# Mutating a nanobody against an AsnC/Lrp ligand-binding domain

The starting design was a 125-residue nanobody that sat across the strands and adjoining loops of its target, a bacterial transcription regulator protein containing an AsnC/Lrp ligand-binding domain.

Target sequence: MAVTAWVLVQTEIGHARAVADAIAAADYDRVRVLCADTVTGPHDIIARFEGDDLDAISSAVENVVSNVGGVQNTVTCLSMWVG

Starting nanobody: QVQLVESGGGSVQAGGSLRLSCAASGSTDSIIIMGWFRQAPGKEREGVAALITANGNTFYANSVKGRFTVSLDNAKNTVYLQMNSLKPEDTALYYCAAMAYSEDSEYYDEVLEYWGQGTQVTVSA

The predicted pose of the binder on its target:
């Protein structure tokens, strides 16, 4: 059964749009990006992912999103689906 | 902390409309996403609609696209769910939910979920 999560991404100053585009364009295993929007606030990007399971989403964040140039940290919010 | 109070649930015949409201209070500036979920008896809770507060972008479950509209009144810190063309399959307990930064986090590294108590929507054939 598919699950979704919100991922909050903090970027280097001035890099939010480039990072958001890179997140949306990256190759993922067992997940897909539903959106990657730049926002104002403590994080610069809010992204939504759909994956096969929670492990797939966690792996995508750890192995792909976190390694996009300009990403400084991420917060993954899974609990609204896992309830 | 954030408190959420839903209203607007009730009974309606198929094809009818209802508007749910969810008033948020407390640390409302910390809210990132507000949304609506529903749970029918014997089923898992499912997302219905969500709204990103910073940019107003909205998201809908496929089963409600074109029939339901989520919106936010920032001045009142209130999110709405306008439900049109209701079907018996929409019968469920509807919850307002918010995702917000923790007040105890100095670095915005913790996000908490807040849930309302739910409001019942019943759609009869």
């Amino acid at each position: 059964m598919a699950v979704t999560a919100w991922v909050l991404v903090q970027t280097e100053i001035g890099h939010a749009r480039a990072v958001a585009d890179a997140i949306a364009a990256a190759d993922y295993d067992r997940v897909r990006v539903l959106c990657a929007d730049t926002v104002t606030g403590p994080h610069d990007i809010i992204a939504r992912f759909e994956g096969d399971d929670l492990d797939a989403i966690s792996s995508a964040v750890e192995n792909v999103v976190s390694n996009v140039g300009g990403v400084q940290n991420t917060v993954t919010c899974l609990s609204m689906w896992v309830g | 902390q954030v408190q959420l109070v839903e209203s607007g649930g009730g009974s309606v015949q198929a094809g009818g409309s209802l508007r749910l409201s969810c008033a948020a209070s407390g640390s409302t500036d910390s809210i990132i996403i507000m949304g609506w979920f529903r749970q029918a008896p014997g089923k898992e809770r499912e997302g219905v609609a969500a709204l990103i507060t910073a940019n107003g972008n909205t998201f809908y479950a496929n089963s409600v696209k074109g029939r339901f509209t989520v919106s936010l009144d920032n001045a009142k810190n209130t999110v709405y769910l306008q439900m049109n063309s209701l079907k018996p399959e929409d019968t469920a307990l509807y919850y307002c939910a918010a995702m917000a930064y923790s007040e105890d986090s100095e670095y915005y590294d913790e996000v908490l979920e807040y849930w309302g108590q739910g409001t019942q929507v019943t759609v009869s054939a």

All structures and binding outcomes here were computed, and none was tested experimentally. Numbering is sequential along each chain rather than by an antibody scheme.

The binder's I33, I52, F59 and M99 gathered around target W6. CDR2 also reached target V39 through A54 and hydrogen-bonded to target D37 through N57. CDR3 laid Y101 and Y108 against the target loop carrying P42, while binder E113 and framework F37 met target M80. Each variant was compared with the template, meaning the best design so far, initially this one.

## F59→N and Y108→P

Binder F59 lay against target W6 and C35, and Y108 against target P42. The variant was predicted to bind worse. N59 contacted target R48 instead, and P108 only grazed the proline, while binder Y101 lost its packing with target L8 and H43. Giving up nonpolar cover at both sites probably cost more than the new contact returned.

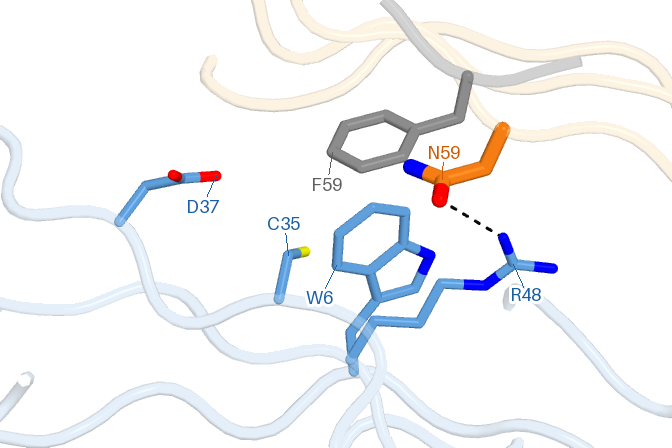
F59→N beside target W6, C35, D37 and R48, with the old side chain gray, the new one orange and target residues blue. Here and below, any dashes link polar atoms that lie close in one sampled model; the text follows the consensus of the predictions, so the two can differ.

## I33→L and Y101→L

In the binder, I33 touched target W6, while Y101 contacted target L8, P42 and H43 and hydrogen-bonded to the histidine. Predicted affinity fell sharply, and the complex could not be modelled reliably. Leucine has neither tyrosine's ring nor its hydroxyl, a plausible cause, although the altered branching at 33 may also have mattered.

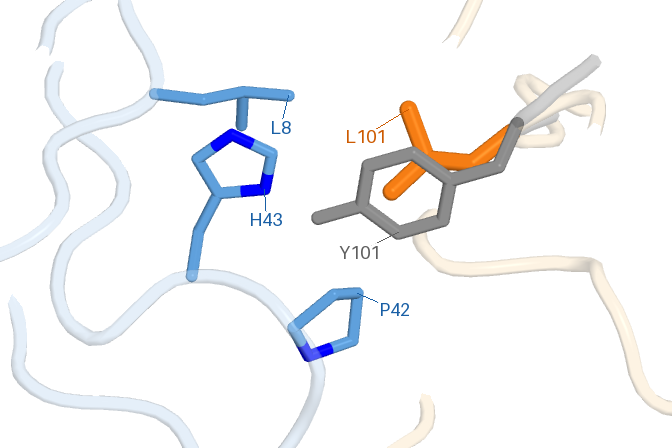
Y101→L with target L8, P42 and H43.

## F59→L and Y108→L

Leucines replaced binder F59, on target W6 and C35, and Y108, on target P42. This variant was predicted to bind more weakly. L59 kept the tryptophan contact but lost the cysteine, and L108 still met the proline. Staying hydrophobic was apparently not enough, so shape may have mattered at either site.

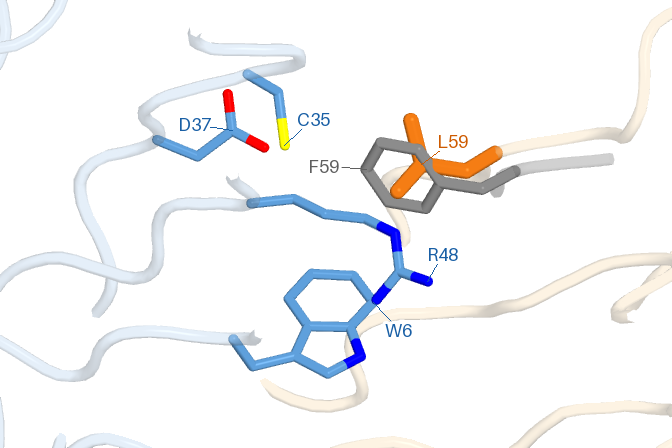
F59→L near target W6, C35, D37 and R48.

## A54→G and A97→L

Binder A54 rested against target V39, and A97 just brushed target M80. The variant was predicted to bind better and became the template.

The backbone of G54 now hydrogen-bonded to target T40, including its main chain. Binder N55 gained a hydrogen bond to the backbone of target T38, and I33 reached target I46. Glycine's small size and conformational freedom probably let CDR2 settle against this edge of the target. L97 made no consistent contact, though an indirect contribution could not be excluded.

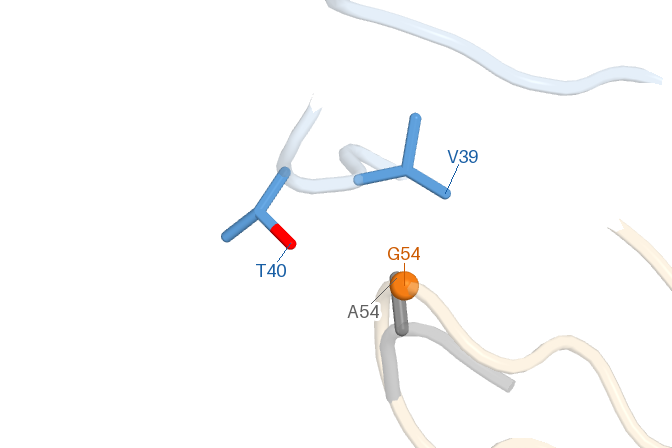
A54→G alongside target V39 and T40.

## A50→V and N55→P

Binder A50 had no persistent target contact, whereas N55 bonded to the backbone of target T38 and leaned on V39. The pair was predicted to bind much worse. V50 reached target W6 and P55 still touched the valine, but G54 lost its hydrogen bonding to target T40. Proline lacks asparagine's amide and restricts the backbone, so it may have distorted the turn; crowding by V50 was also possible.

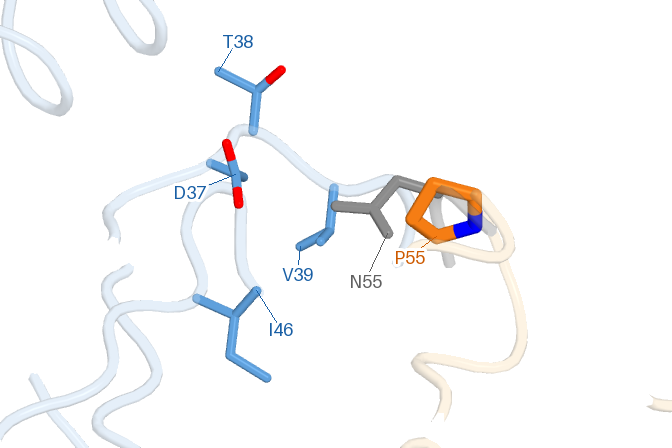
N55→P with target D37, T38, V39 and I46.

## I32→V and Y108→K

Binder I32 contacted target L8, and Y108 covered target P42. Predicted affinity decreased. The shorter V32 hardly reached the leucine, while K108 stayed against the proline. Both contacts probably became poorer, since valine has one carbon fewer and a flexible lysine offers no flat face to a proline ring.

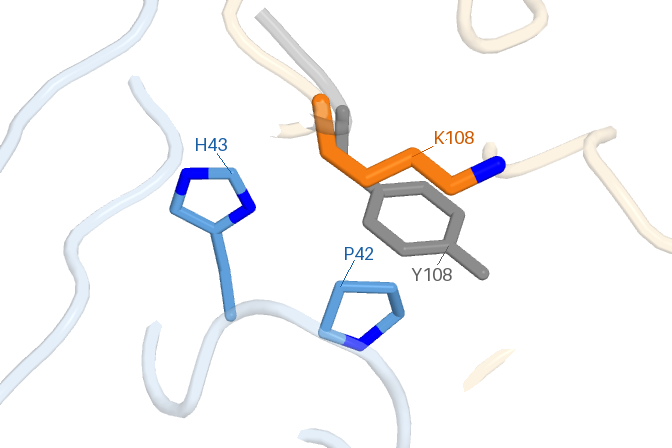
Y108→K beside target P42 and H43.

## F59→I and E113→Y

Binder F59 still lay on target W6 and C35. E113, which had initially hydrogen-bonded to target S79 and the M80 backbone, only skimmed target L78 and S79 in the current template. This variant was predicted to bind more tightly, and both mutations were carried forward.

I59 contacted target W6 and W81. Y113 hydrogen-bonded to the backbone of target L78 and lay against M80, which binder L97 now also reached. The gain plausibly came from fuller hydrophobic cover of the target's C-terminal loop, though the two mutations' shares could not be separated.

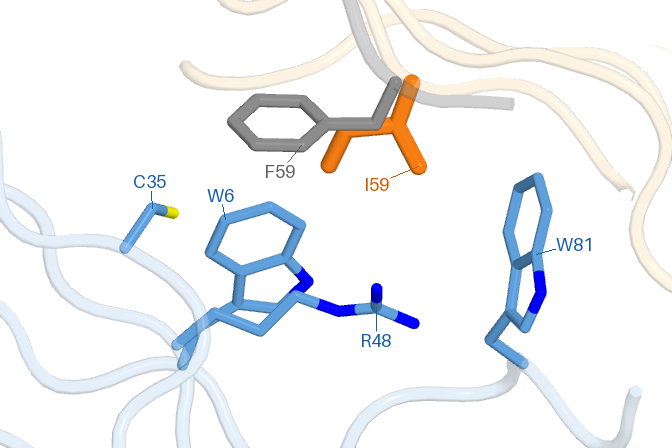
F59→I among target W6, C35, R48 and W81.

## N57→A and Y113→V

Binder N57 hydrogen-bonded to target D37, and Y113 engaged the target's L78 backbone and M80. Predicted affinity dropped steeply. A57 had no lasting contact, V113 merely brushed target C77, and binder framework W115 lost its contact with target M80. These short side chains cannot hydrogen-bond, so anchors in both CDR2 and CDR3 had probably gone.

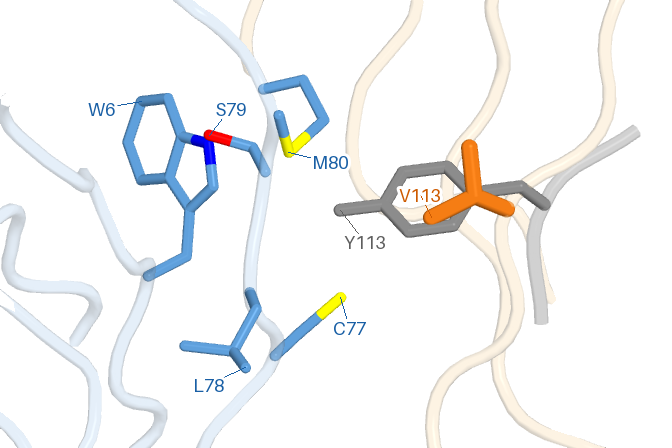
Y113→V with target W6, C77, L78, S79 and M80.

## Y108→E and Y113→S

These mutations replaced the binder tyrosines on target P42 and on target L78 and M80. The variant was predicted to bind far more weakly, with no trustworthy placement on the target. Glutamate likely suited the nonpolar proline poorly, and serine's hydroxyl has much less reach than tyrosine's.

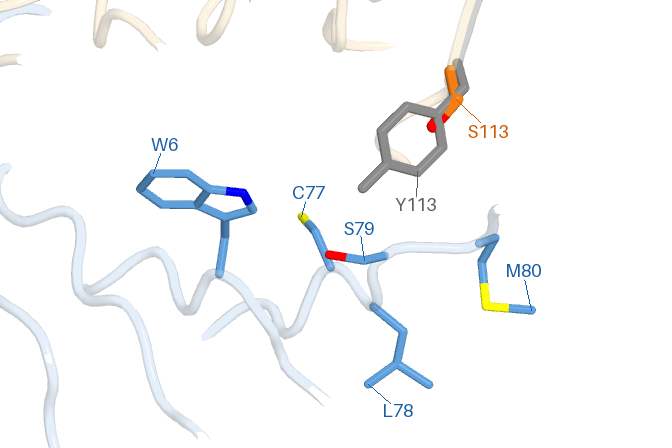
Y113→S near target W6, C77, L78, S79 and M80.

## Y108→S and V111→Q

Binder Y108 sat against target P42, and V111 against target C77. Binding was predicted to be much worse, and the nanobody's position was uncertain. Both mutations put polar groups where nonpolar surfaces had met, which may have loosened CDR3.

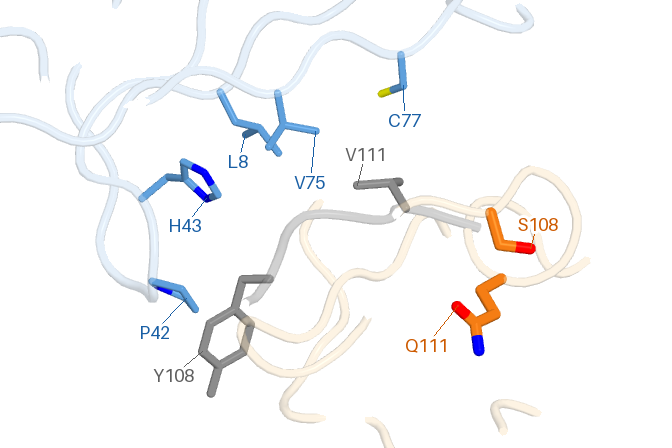
V111→Q and Y108→S, with the variant overlaid on the earlier design's pose, near target L8, P42, H43, V75 and C77.

## I32→V and I52→L

Binder I32 touched target L8, while I52 bridged target W6 and I46. The variant was predicted to bind worse. V32 made no stable contact, and L52 retained only the isoleucine. Binder I59 picked up target R48, but L97 lost target M80. The fit seemed sensitive to length and branching, and valine at 32 had again fallen short of the target leucine.

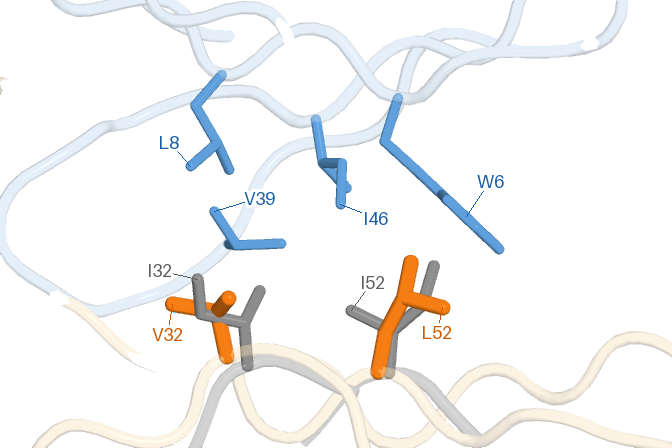
I52→L and I32→V with target W6, L8, V39 and I46.

## Y101→I and D109→L

Binder Y101 spanned target L8, P42 and H43, whereas D109 only grazed target V75. Predicted affinity decreased greatly, and no dependable binding mode emerged. Losing the tyrosine's broad packing and its hydrogen bond to the histidine seemed the likelier cause, but removing the charge at 109 could have contributed.

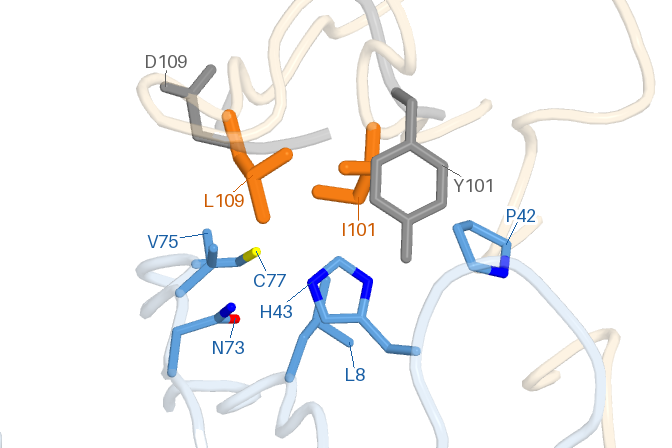
Y101→I and D109→L beside target L8, P42, H43, N73, V75 and C77.

## G54→S and Y108→T

Binder G54 hydrogen-bonded through its backbone to target T40, and Y108 rested on target P42. The variant was predicted to bind far worse and could not be placed with confidence. Serine may have hindered the close backbone approach, which had also been absent with alanine, while threonine offered the proline little surface.

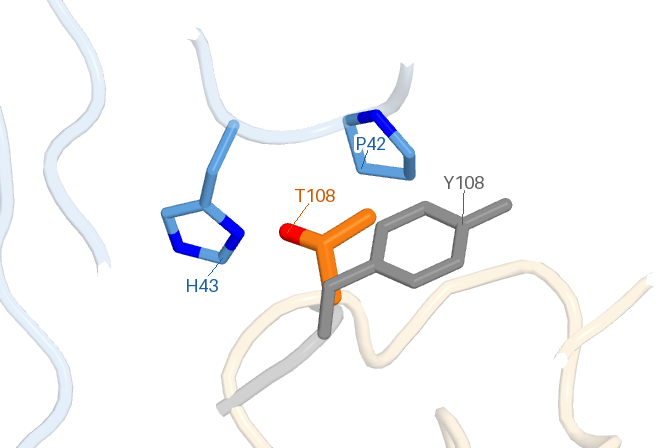
Y108→T next to target P42 and H43.

## N55→F and Y108→H

Binder N55 engaged the target's T38 backbone and V39, and Y108 its P42. Predicted affinity was much lower, and the modelled arrangement was unreliable. Phenylalanine cannot replace the asparagine's side-chain hydrogen bonding and may have crowded the turn. Histidine kept a ring at 108, but a smaller, more polar one.

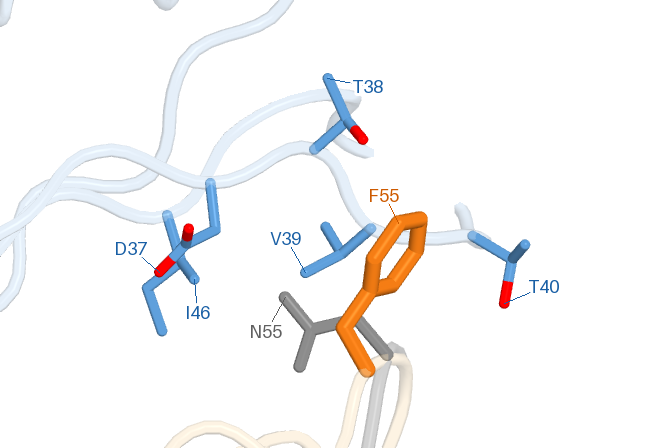
N55→F with target D37, T38, V39, T40 and I46.

## L97→V and D109→E

Binder L97 contacted target M80, and D109 lay at the fringe of target V75. Predicted affinity was essentially unchanged, and the template was kept. V97 still met the methionine and E109 remained peripheral, although binder I59 lost target W81. Preserving hydrophobicity at one site and charge at the other probably made these mutations tolerable.

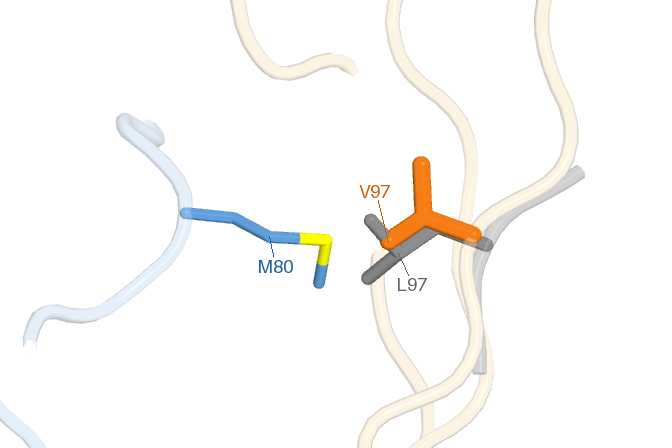
L97→V beside target M80.

## N55→R and Y101→V

Binder N55 lay along target T38 and V39, and Y101 across target L8, P42 and H43. This variant was predicted to bind much more weakly, leaving no credible model of the complex. Arginine may have been too long for the asparagine's site, and valine too small and nonpolar to stand in for tyrosine.

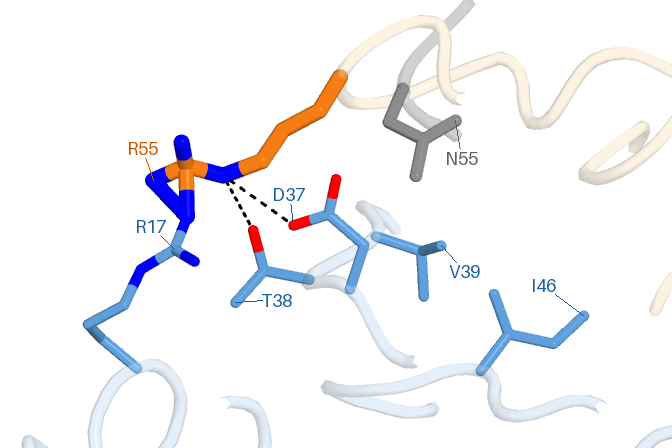
N55→R near target R17, D37, T38, V39 and I46.

## M99→D and Y108→L

Binder M99 lay against target W6 and C77, and Y108 against target P42. Predicted affinity fell substantially. D99 made no sustained contact, while L108 still touched the proline. A short, charged side chain probably suited this hydrophobic patch badly, although L108 had also appeared in an earlier variant with weaker predicted binding.

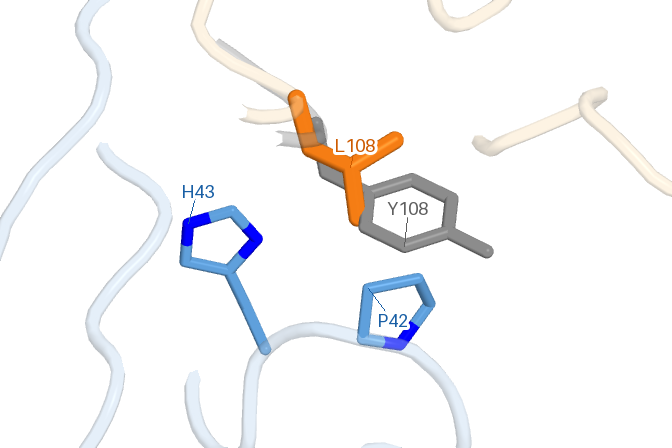
Y108→L with target P42 and H43.

## The final design

The best design carried A54→G, F59→I, A97→L and E113→Y. It was predicted to bind far better than the starting nanobody, with moderate confidence in the modelled interface.

Final nanobody: QVQLVESGGGSVQAGGSLRLSCAASGSTDSIIIMGWFRQAPGKEREGVAALITGNGNTIYANSVKGRFTVSLDNAKNTVYLQMNSLKPEDTALYYCLAMAYSEDSEYYDEVLYYWGQGTQVTVSA

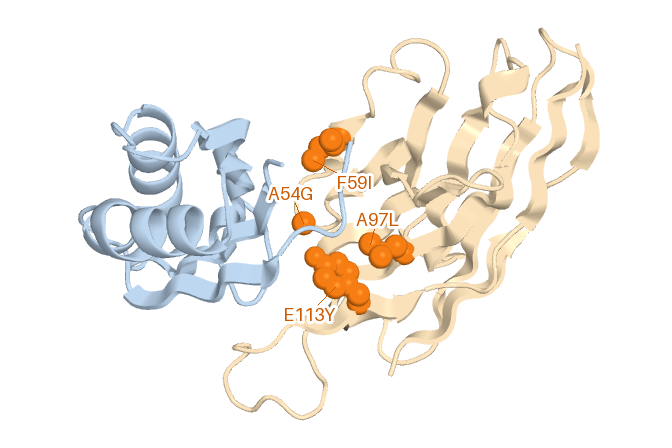
The whole final complex, with the target pale blue, the binder pale orange and side chains that differ from the start as orange spheres.

## What this target wants from a binder

The predictions favored closely fitted hydrophobic side chains over the target's strands: binder I33, I52, I59 and M99 around target W6, I32 on target L8, and V111 on target C77. Along the target's D37 to T40 edge, they favored glycine at binder position 54 for backbone hydrogen bonding, with compact asparagines at 55 and 57.

Tyrosines were preferred at binder positions 101 and 108, against the target's P42 loop, and at 113, which combined a hydrogen bond to the target L78 backbone with cover for M80. Binder F37, W115 and an aliphatic residue at 97, leucine or valine, completed the surroundings of that methionine.

The predictions argued against replacing these tyrosines, shortening I32, putting proline or bulky residues in the CDR2 turn, and introducing polar groups at binder positions 99 or 111. Because mutations always came in pairs, each single-position preference remained an inference.